Interviewer: The target is TrmO, a tRNA (N6-threonylcarbamoyladenosine(37)-N6)-methyltransferase from a Deltaproteobacteria bacterium.

Target sequence: MKFWAKAIGVIHSPFKVPEEAPQQGAWSEAISEIEVFEQFAAGLEGLQGASHILVLYWCHRSSREMLHAKPPHEERPKGVFATRSPHRPNPIALCVAKVLEMKGRTLKVKGLDALDGSPLIDLKPYYRELDALPDDPEST

Starting minibinder: GPYDDLIDVMDALLDAGKANTKEAFEATAEMLEKVKEDLDEEDAEVAQEVIDLILDIANNGIDTKTYDKALQLAAVLIMQVPQ

A model of the two together, with the target as the first chain:
Amino acid sequence: MKFWAKAIGVIHSPFKVPEEAPQQGAWSEAISEIEVFEQFAAGLEGLQGASHILVLYWCHRSSREMLHAKPPHEERPKGVFATRSPHRPNPIALCVAKVLEMKGRTLKVKGLDALDGSPLIDLKPYYRELDALPDDPEST
Amino acid sequence: GPYDDLIDVMDALLDAGKANTKEAFEATAEMLEKVKEDLDEEDAEVAQEVIDLILDIANNGIDTKTYDKALQLAAVLIMQVPQ
């Protein structure tokens, strides 16, 4: 059985190859552009004024064969679902990005770690009540 | 394999949009023609639709709706073609 998802846009970023991308997008000063395709642009209505968004994108340069990964600061591999490795059966990444500017179908964002050309899967507004755990000391 | 070649096609299509020349779009279409030969029938039909959109752009000039559709379908191929 064949499943397919729609790419609703594409990410333009300064990161061309995996080695150029930051390990944690939240620590990066780089600016990326999220371009939503015209056919889906109506879905952006009401997103104006959002300070942060959740970005789901496809890591198109990642392997889909891995069920294990070793996180950068750990000694042993673990199951891929216990990690944030992009090398996984469905290489969907989730990133919280700060919206710097929204013009038409394009959002300029900070904190996005996607490679240039990454297919955009979905956007959601960030809501602290929904997206932050009650005991998260870093949620602000 | 054909997956890696589809990644190269996406890069070329993005670069062609920036360059916006007939030659860049024609070269991108030619790349995808070669990749299509290695795809199964269902994926090859999608690839052919992308080729047709790229050649339309090459012949008639870039148009947002056509270019967006080409990108959207190229991304579909990337997400569904086996590695």

Designer: All structures and effects on binding here are computed predictions, plausible but unmeasured.

Interviewer: The binder's Asp68 contacts target Phe37, Glu38 and Arg105, while its Gln83 hydrogen-bonds to the target backbone at Ser62 and Arg64. Does Asp68Leu+Gln83His make it bind better?

Designer: No, it is predicted to bind worse, so the start remains the working design. No reliable bound arrangement emerges. Leucine cannot keep the salt bridge to Arg105, but either change could be responsible.

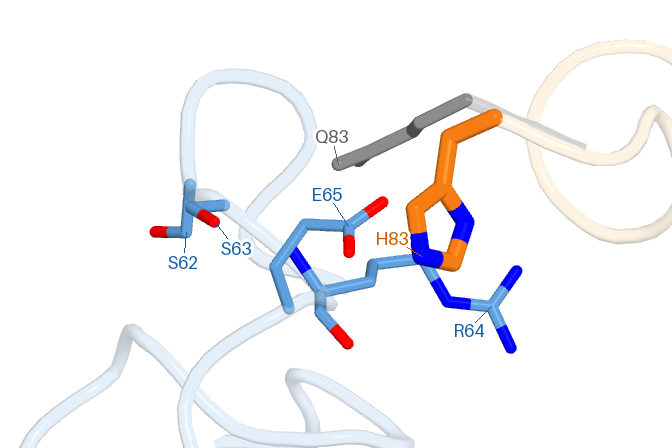
Gln83His near target Ser62 to Glu65, with the old side chain gray, the new one orange and target residues blue. The close-ups each come from a single predicted structure, whose polar contacts are dashed; some don't hold up in repeat predictions, and the text doesn't count them.

Interviewer: Binder Met10 grazes target Gly117, and binder Leu71 rests against target Phe37. Is Met10Tyr+Leu71Met harmful or helpful?

Designer: Helpful, by prediction, and both enter the working design. Tyr10 lies against target His60 and Gly117 and hydrogen-bonds to the Gly117 backbone, while Met71 keeps the Phe37 contact. The ring and hydroxyl offer a plausible reason, though neither change is tested alone.

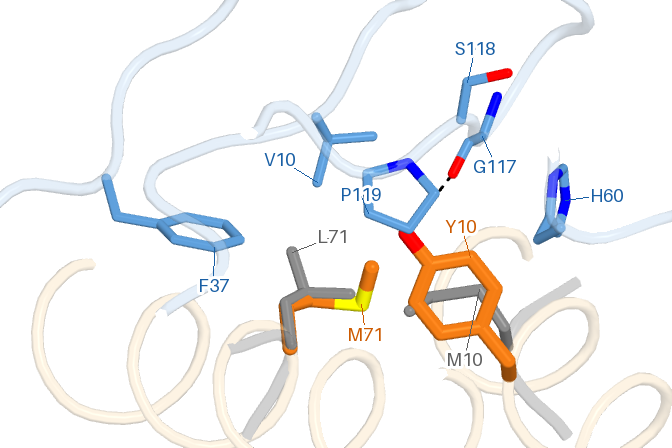
Met10Tyr+Leu71Met with target Phe37, His60 and Gly117.

Interviewer: Binder Lys65 touches target Glu38 and hydrogen-bonds to it through its own backbone. Lys65Arg: keep or toss?

Designer: Either, as predicted binding is about the same. Lysine stays. Arginine makes the same contacts, as one might expect when the bond comes from the backbone.

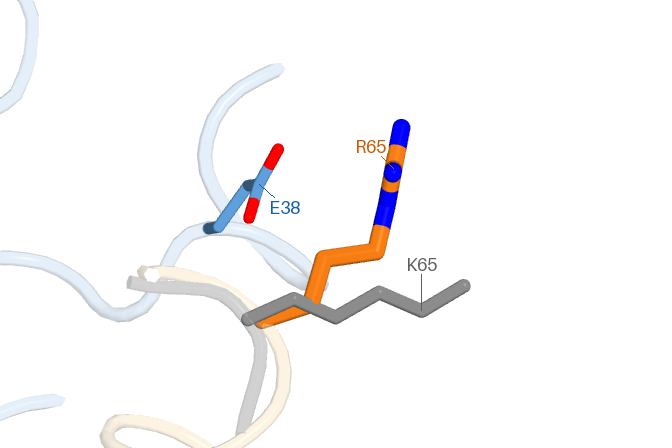
Lys65Arg beside target Glu38.

Interviewer: With binder Tyr10 on target His60 and Gly117, and binder Lys65 on target Glu38, how does Tyr10Phe+Lys65Ile alter the interaction?

Designer: The modelled interaction is diminished, so both are dropped. Phe10 touches target Pro119 instead and has no hydroxyl to bond with Gly117. Ile65 still touches Glu38 but loses the backbone bond. Either missing bond could matter.

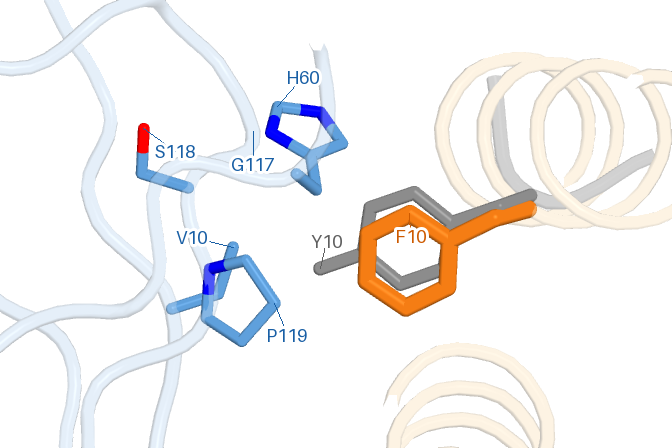
Tyr10Phe among target His60, Gly117 and Pro119.

Interviewer: Binder Glu42 leans on target Lys2. Does Glu42Arg improve binding?

Designer: No, predicted binding stays about the same, and glutamate remains. Arginine reaches target Trp4 but puts a positive charge near Lys2, and those effects may cancel.

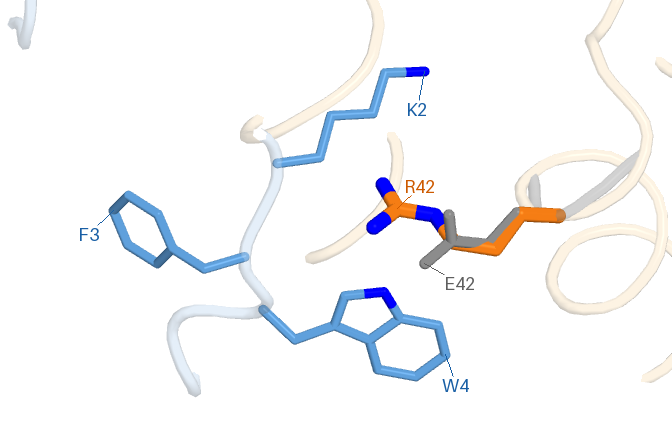
Glu42Arg near target Lys2, Phe3 and Trp4.

Interviewer: At that same contact with target Lys2, is Glu42Gln harmful or helpful?

Designer: Neither; it is computed as roughly neutral and is left out. Glutamine only brushes Lys2, suggesting that this contact contributes little.

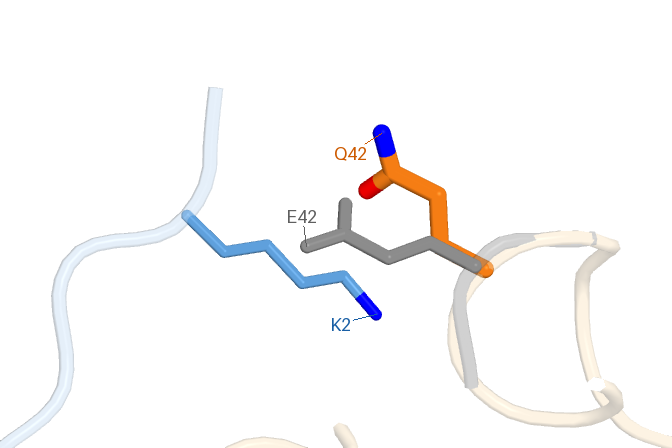
Glu42Gln beside target Lys2.

Interviewer: Binder Met79 nestles against target Trp58 and Ile121, with its backbone bonded to target Arg64. Binder Gln80 touches target Lys2. Met79Ile+Gln80Pro: keep or toss?

Designer: Toss; predicted binding worsens. Ile79 touches target Ala7 and Trp58 but misses Ile121, and Pro80 takes over the Arg64 bond. Branched isoleucine may lack methionine's reach, and proline may distort the helix.

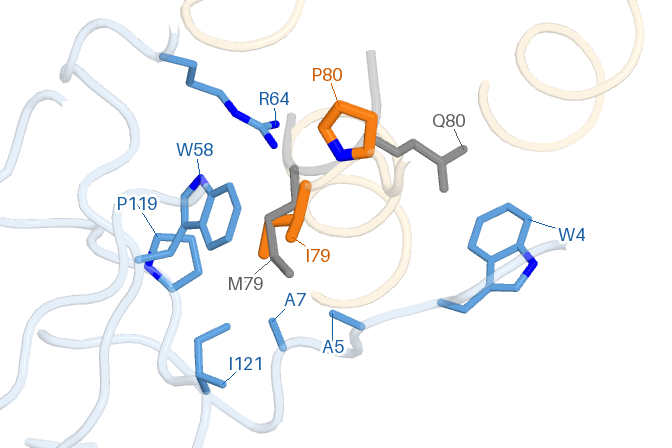
Met79Ile+Gln80Pro with target Ala7, Trp58, Arg64 and Ile121.

Interviewer: Binder Asp40 forms a salt bridge with target Lys2, and binder Met71 meets target Phe37. What does Asp40Tyr+Met71Asn do to the interaction?

Designer: It weakens it in the prediction, so neither is kept. Tyr40 finds no stable contact, while Asn71 still touches Phe37. The cost could come from the lost charge pair or from setting a short polar group against an aromatic ring.

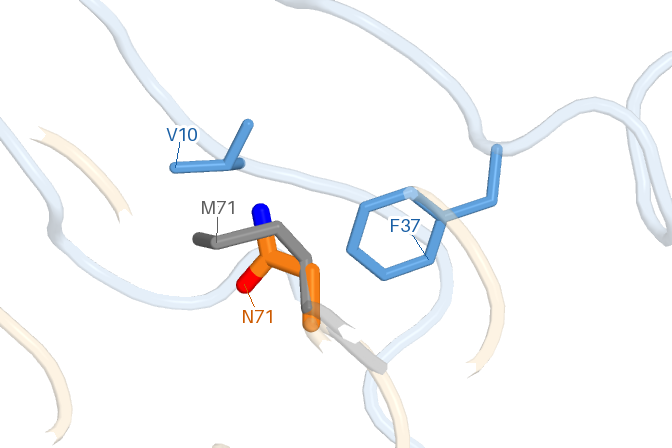
Met71Asn near target Val10 and Phe37.

Interviewer: Starting again from binder Met71 on target Phe37 and binder Gln80 on target Lys2, does Met71Lys+Gln80His bind better?

Designer: Yes, predicted binding goes up, and both join the working design. Lysine's long carbon chain can lie along Phe37 while its tip forms a salt bridge with target Glu35. His80 meets target Phe3 and Trp4. Either or both may supply the gain.

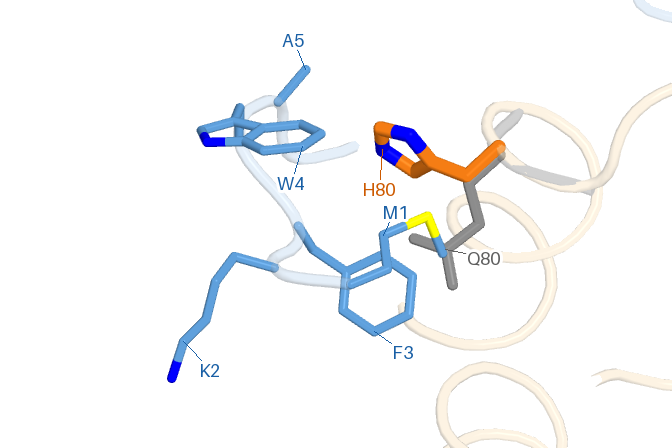
Gln80His alongside target Met1 to Ala5.

Interviewer: Binder Asp63, in a loop, has no lasting target contact, and binder Val76 only skims target Ala5, Lys6 and Ala7. Is Asp63Pro+Val76Glu harmful or helpful?

Designer: Helpful in the model, and both are carried forward. Glu76 stretches along target Trp4 to Ala7 and hydrogen-bonds to the Ala7 backbone. Other bonds appear to target Trp4 and Gln39. Glutamate's reach probably helps, though proline might also stiffen the loop.

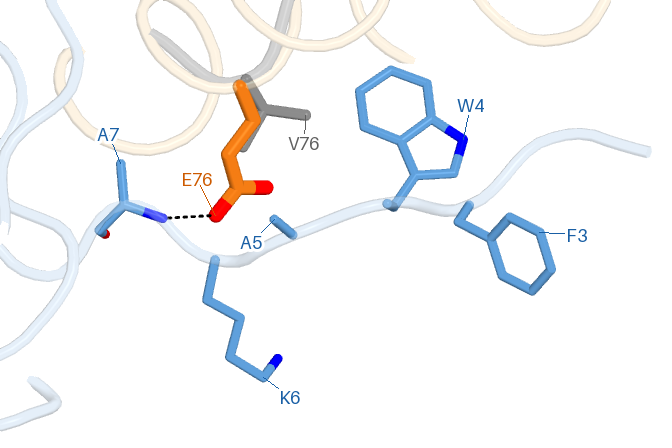
Val76Glu alongside target Phe3 to Ala7.

Interviewer: Binder His80 now touches target Lys2 and Trp4, hydrogen-bonding to the latter. His80Arg: keep or toss?

Designer: Keep; predicted binding improves. Arg80 rests on Trp4 without the hydrogen bond. Arginine's flat, charged end often suits an aromatic ring, but other binder contacts with Trp4 disappear, so the contacts don't clearly explain the gain.

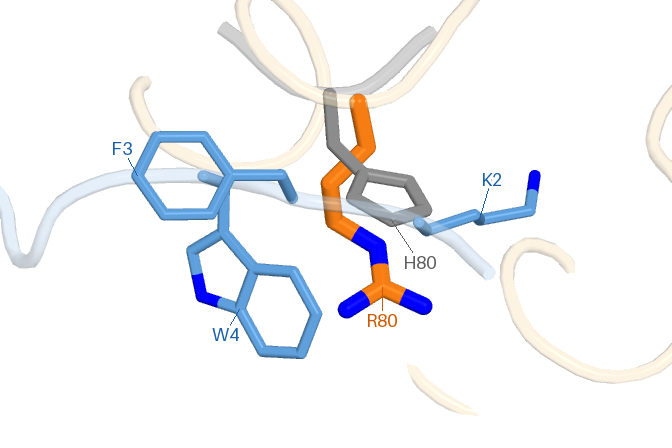
His80Arg near target Lys2, Phe3 and Trp4.

Interviewer: Binder Asp11 pairs with the charge of target Arg61, and binder Lys65 has its backbone bond to target Glu38. How does Asp11Glu+Lys65Ala alter the interaction?

Designer: The computed interaction is diminished, and both are discarded. Glu11 keeps the salt bridge and adds a bond to target His60, but Ala65 hardly reaches Glu38, and binder Gln83 loses its bond to target Ser62. Those losses may outweigh the addition.

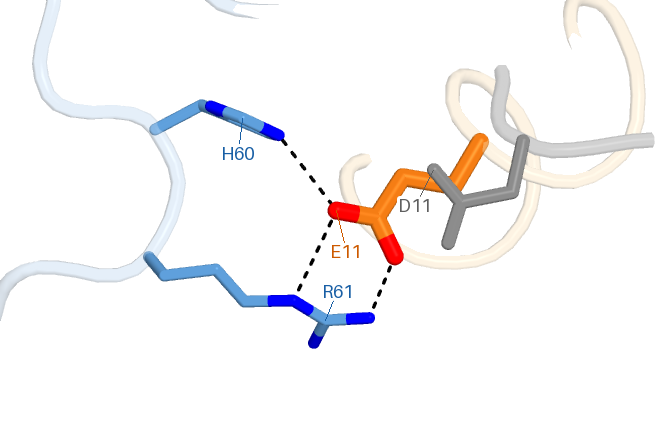
Asp11Glu with target His60 and Arg61.

Interviewer: Binder Gln72 sits against target Ala7, Phe37 and Phe40 and hydrogen-bonds to target Gln39. Does Gln72Phe strengthen binding?

Designer: No, it is expected to bind worse, so glutamine stays. The ring touches target Lys6, Phe37 and Phe40 but cannot make the Gln39 bond. Despite its aromatic neighbours, this site seems to prefer a slimmer side chain with a polar tip.

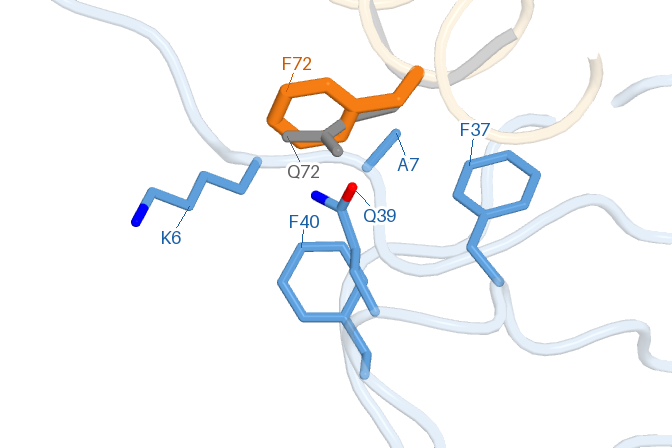
Gln72Phe among target Lys6, Phe37, Gln39 and Phe40.

Interviewer: Binder Tyr10 bonds to the target backbone at Gly117, and binder Gln83 does so at Ser62 and Arg64. Is Tyr10Ser+Gln83Tyr harmful or helpful?

Designer: Harmful, as modelled, and neither is adopted. Ser10 has no steady contact, presumably being too short. Tyr83 lies against target Ser63, Arg64 and Glu65 without glutamine's bonds. Both sites lose hydrogen bonds, and this trial cannot separate their effects.

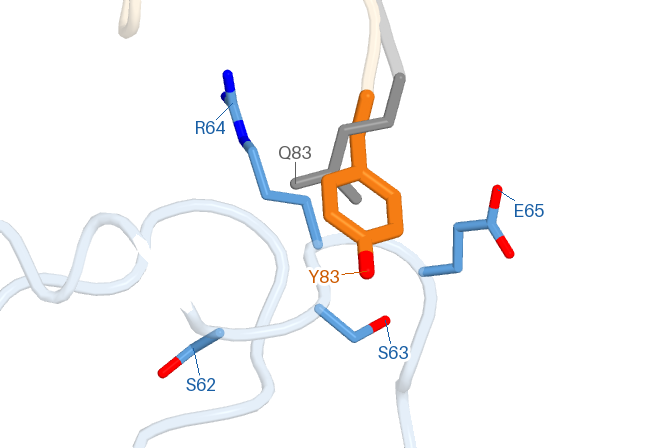
Gln83Tyr beside target Ser62 to Glu65.

Interviewer: Binder Glu42 now just grazes target Lys2. Glu42Asp: keep or toss?

Designer: Either; predicted binding is essentially unaffected, and Glu42 stays. Aspartate also makes only glancing contact. Positive, neutral and negative replacements all fare alike, suggesting a peripheral position.

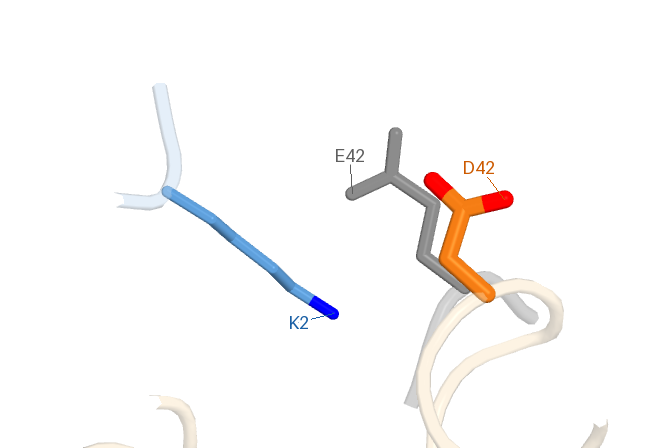
Glu42Asp beside target Lys2.

Interviewer: Binder Ala75 sits on target Pro119, and binder Arg80 on target Trp4. How does Ala75Val+Arg80His affect the interaction?

Designer: The predicted interaction is greatly diminished, so both are rejected. Val75 touches target Ala7 and Pro119, and His80 touches target Lys2 and Trp4. Returning to histidine undoes an earlier gain, but so large a drop suggests that valine also crowds a tight spot.

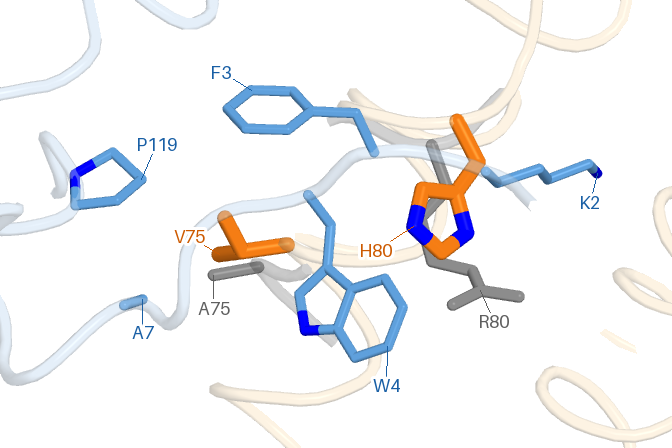
Ala75Val+Arg80His with target Lys2, Trp4, Ala7 and Pro119.

Interviewer: Binder Asp11 still has its salt bridge to target Arg61. Does Asp11Tyr bind better?

Designer: No, computed binding stays about level, and aspartate remains. Tyr11 touches target His60 and Gly117, bonding to His60 and the backbone of target Asp116. These contacts may just compensate for the lost salt bridge and for binder Tyr10 leaving His60.

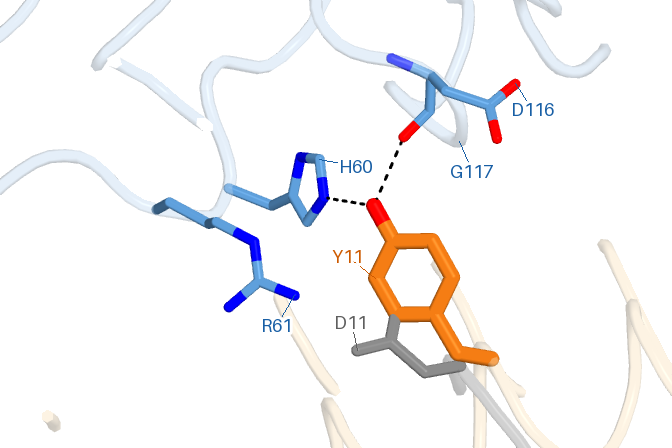
Asp11Tyr among target His60, Arg61, Asp116 and Gly117.

Interviewer: Binder Leu14 brushes target Val10 and Gly117. Binder Glu76 touches target Trp4 and Lys6 and bonds to the backbone of target Ala7. Is Leu14Ile+Glu76Lys harmful or helpful?

Designer: Harmful, by prediction, so the working design stands. Ile14 sits more closely against Val10 and Gly117, but Lys76 retains only Trp4. Losing the Ala7 bond and placing a positive charge near Lys6 are plausible causes, though the two changes aren't separated.

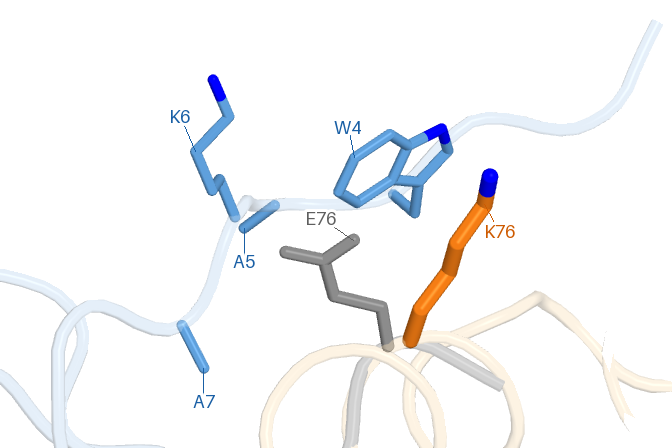
Glu76Lys alongside target Trp4 to Ala7.

Interviewer: Which design comes out best overall?

Designer: The one carrying Met10Tyr+Asp63Pro+Leu71Lys+Val76Glu+Gln80Arg. It is predicted to bind far better than the start, with a confidently modelled interface.

Final sequence: GPYDDLIDVYDALLDAGKANTKEAFEATAEMLEKVKEDLDEEDAEVAQEVIDLILDIANNGIPTKTYDKAKQLAAELIMRVPQ

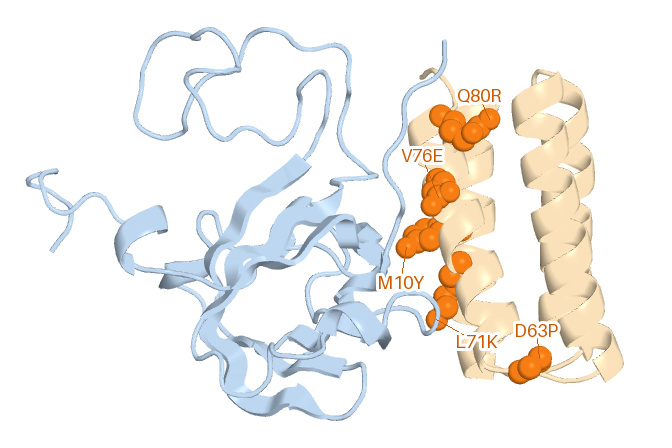
The whole final complex, with the target pale blue, the binder pale orange and side chains that differ from the start as orange spheres.

Interviewer: What does this target want from a binder?

Designer: The predictions favor an interface carried largely by the binder's fourth helix, using long side chains that pack along their length and end in polar groups. Lys71 spans target Phe37 and Glu35, Gln72 reaches target Gln39, Glu76 bonds to the backbone of target Ala7, and Arg80 rests on target Trp4. Among these, Gln72 and Arg80 have the clearest support, from single changes. Paired changes also suggest a small Ala75 against target Pro119 and a flexible, hydrophobic Met79 against target Trp58 and Ile121.

Around these, the predictions favor hydrogen bonds to the target backbone from binder Tyr10 and Gln83, and acids at binder positions 40 and 68 facing target Lys2 and Arg105. Binder position 65 accepts lysine or arginine, position 11 accepts aspartate or tyrosine, and position 42 tolerates everything tried.

They argue against an aromatic ring at binder position 72 and, less directly, against extra bulk at 75, a positive charge at 76 or proline at 80. Giving up a hydrogen bond for hydrophobic contact alone repeatedly accompanies weaker predicted binding.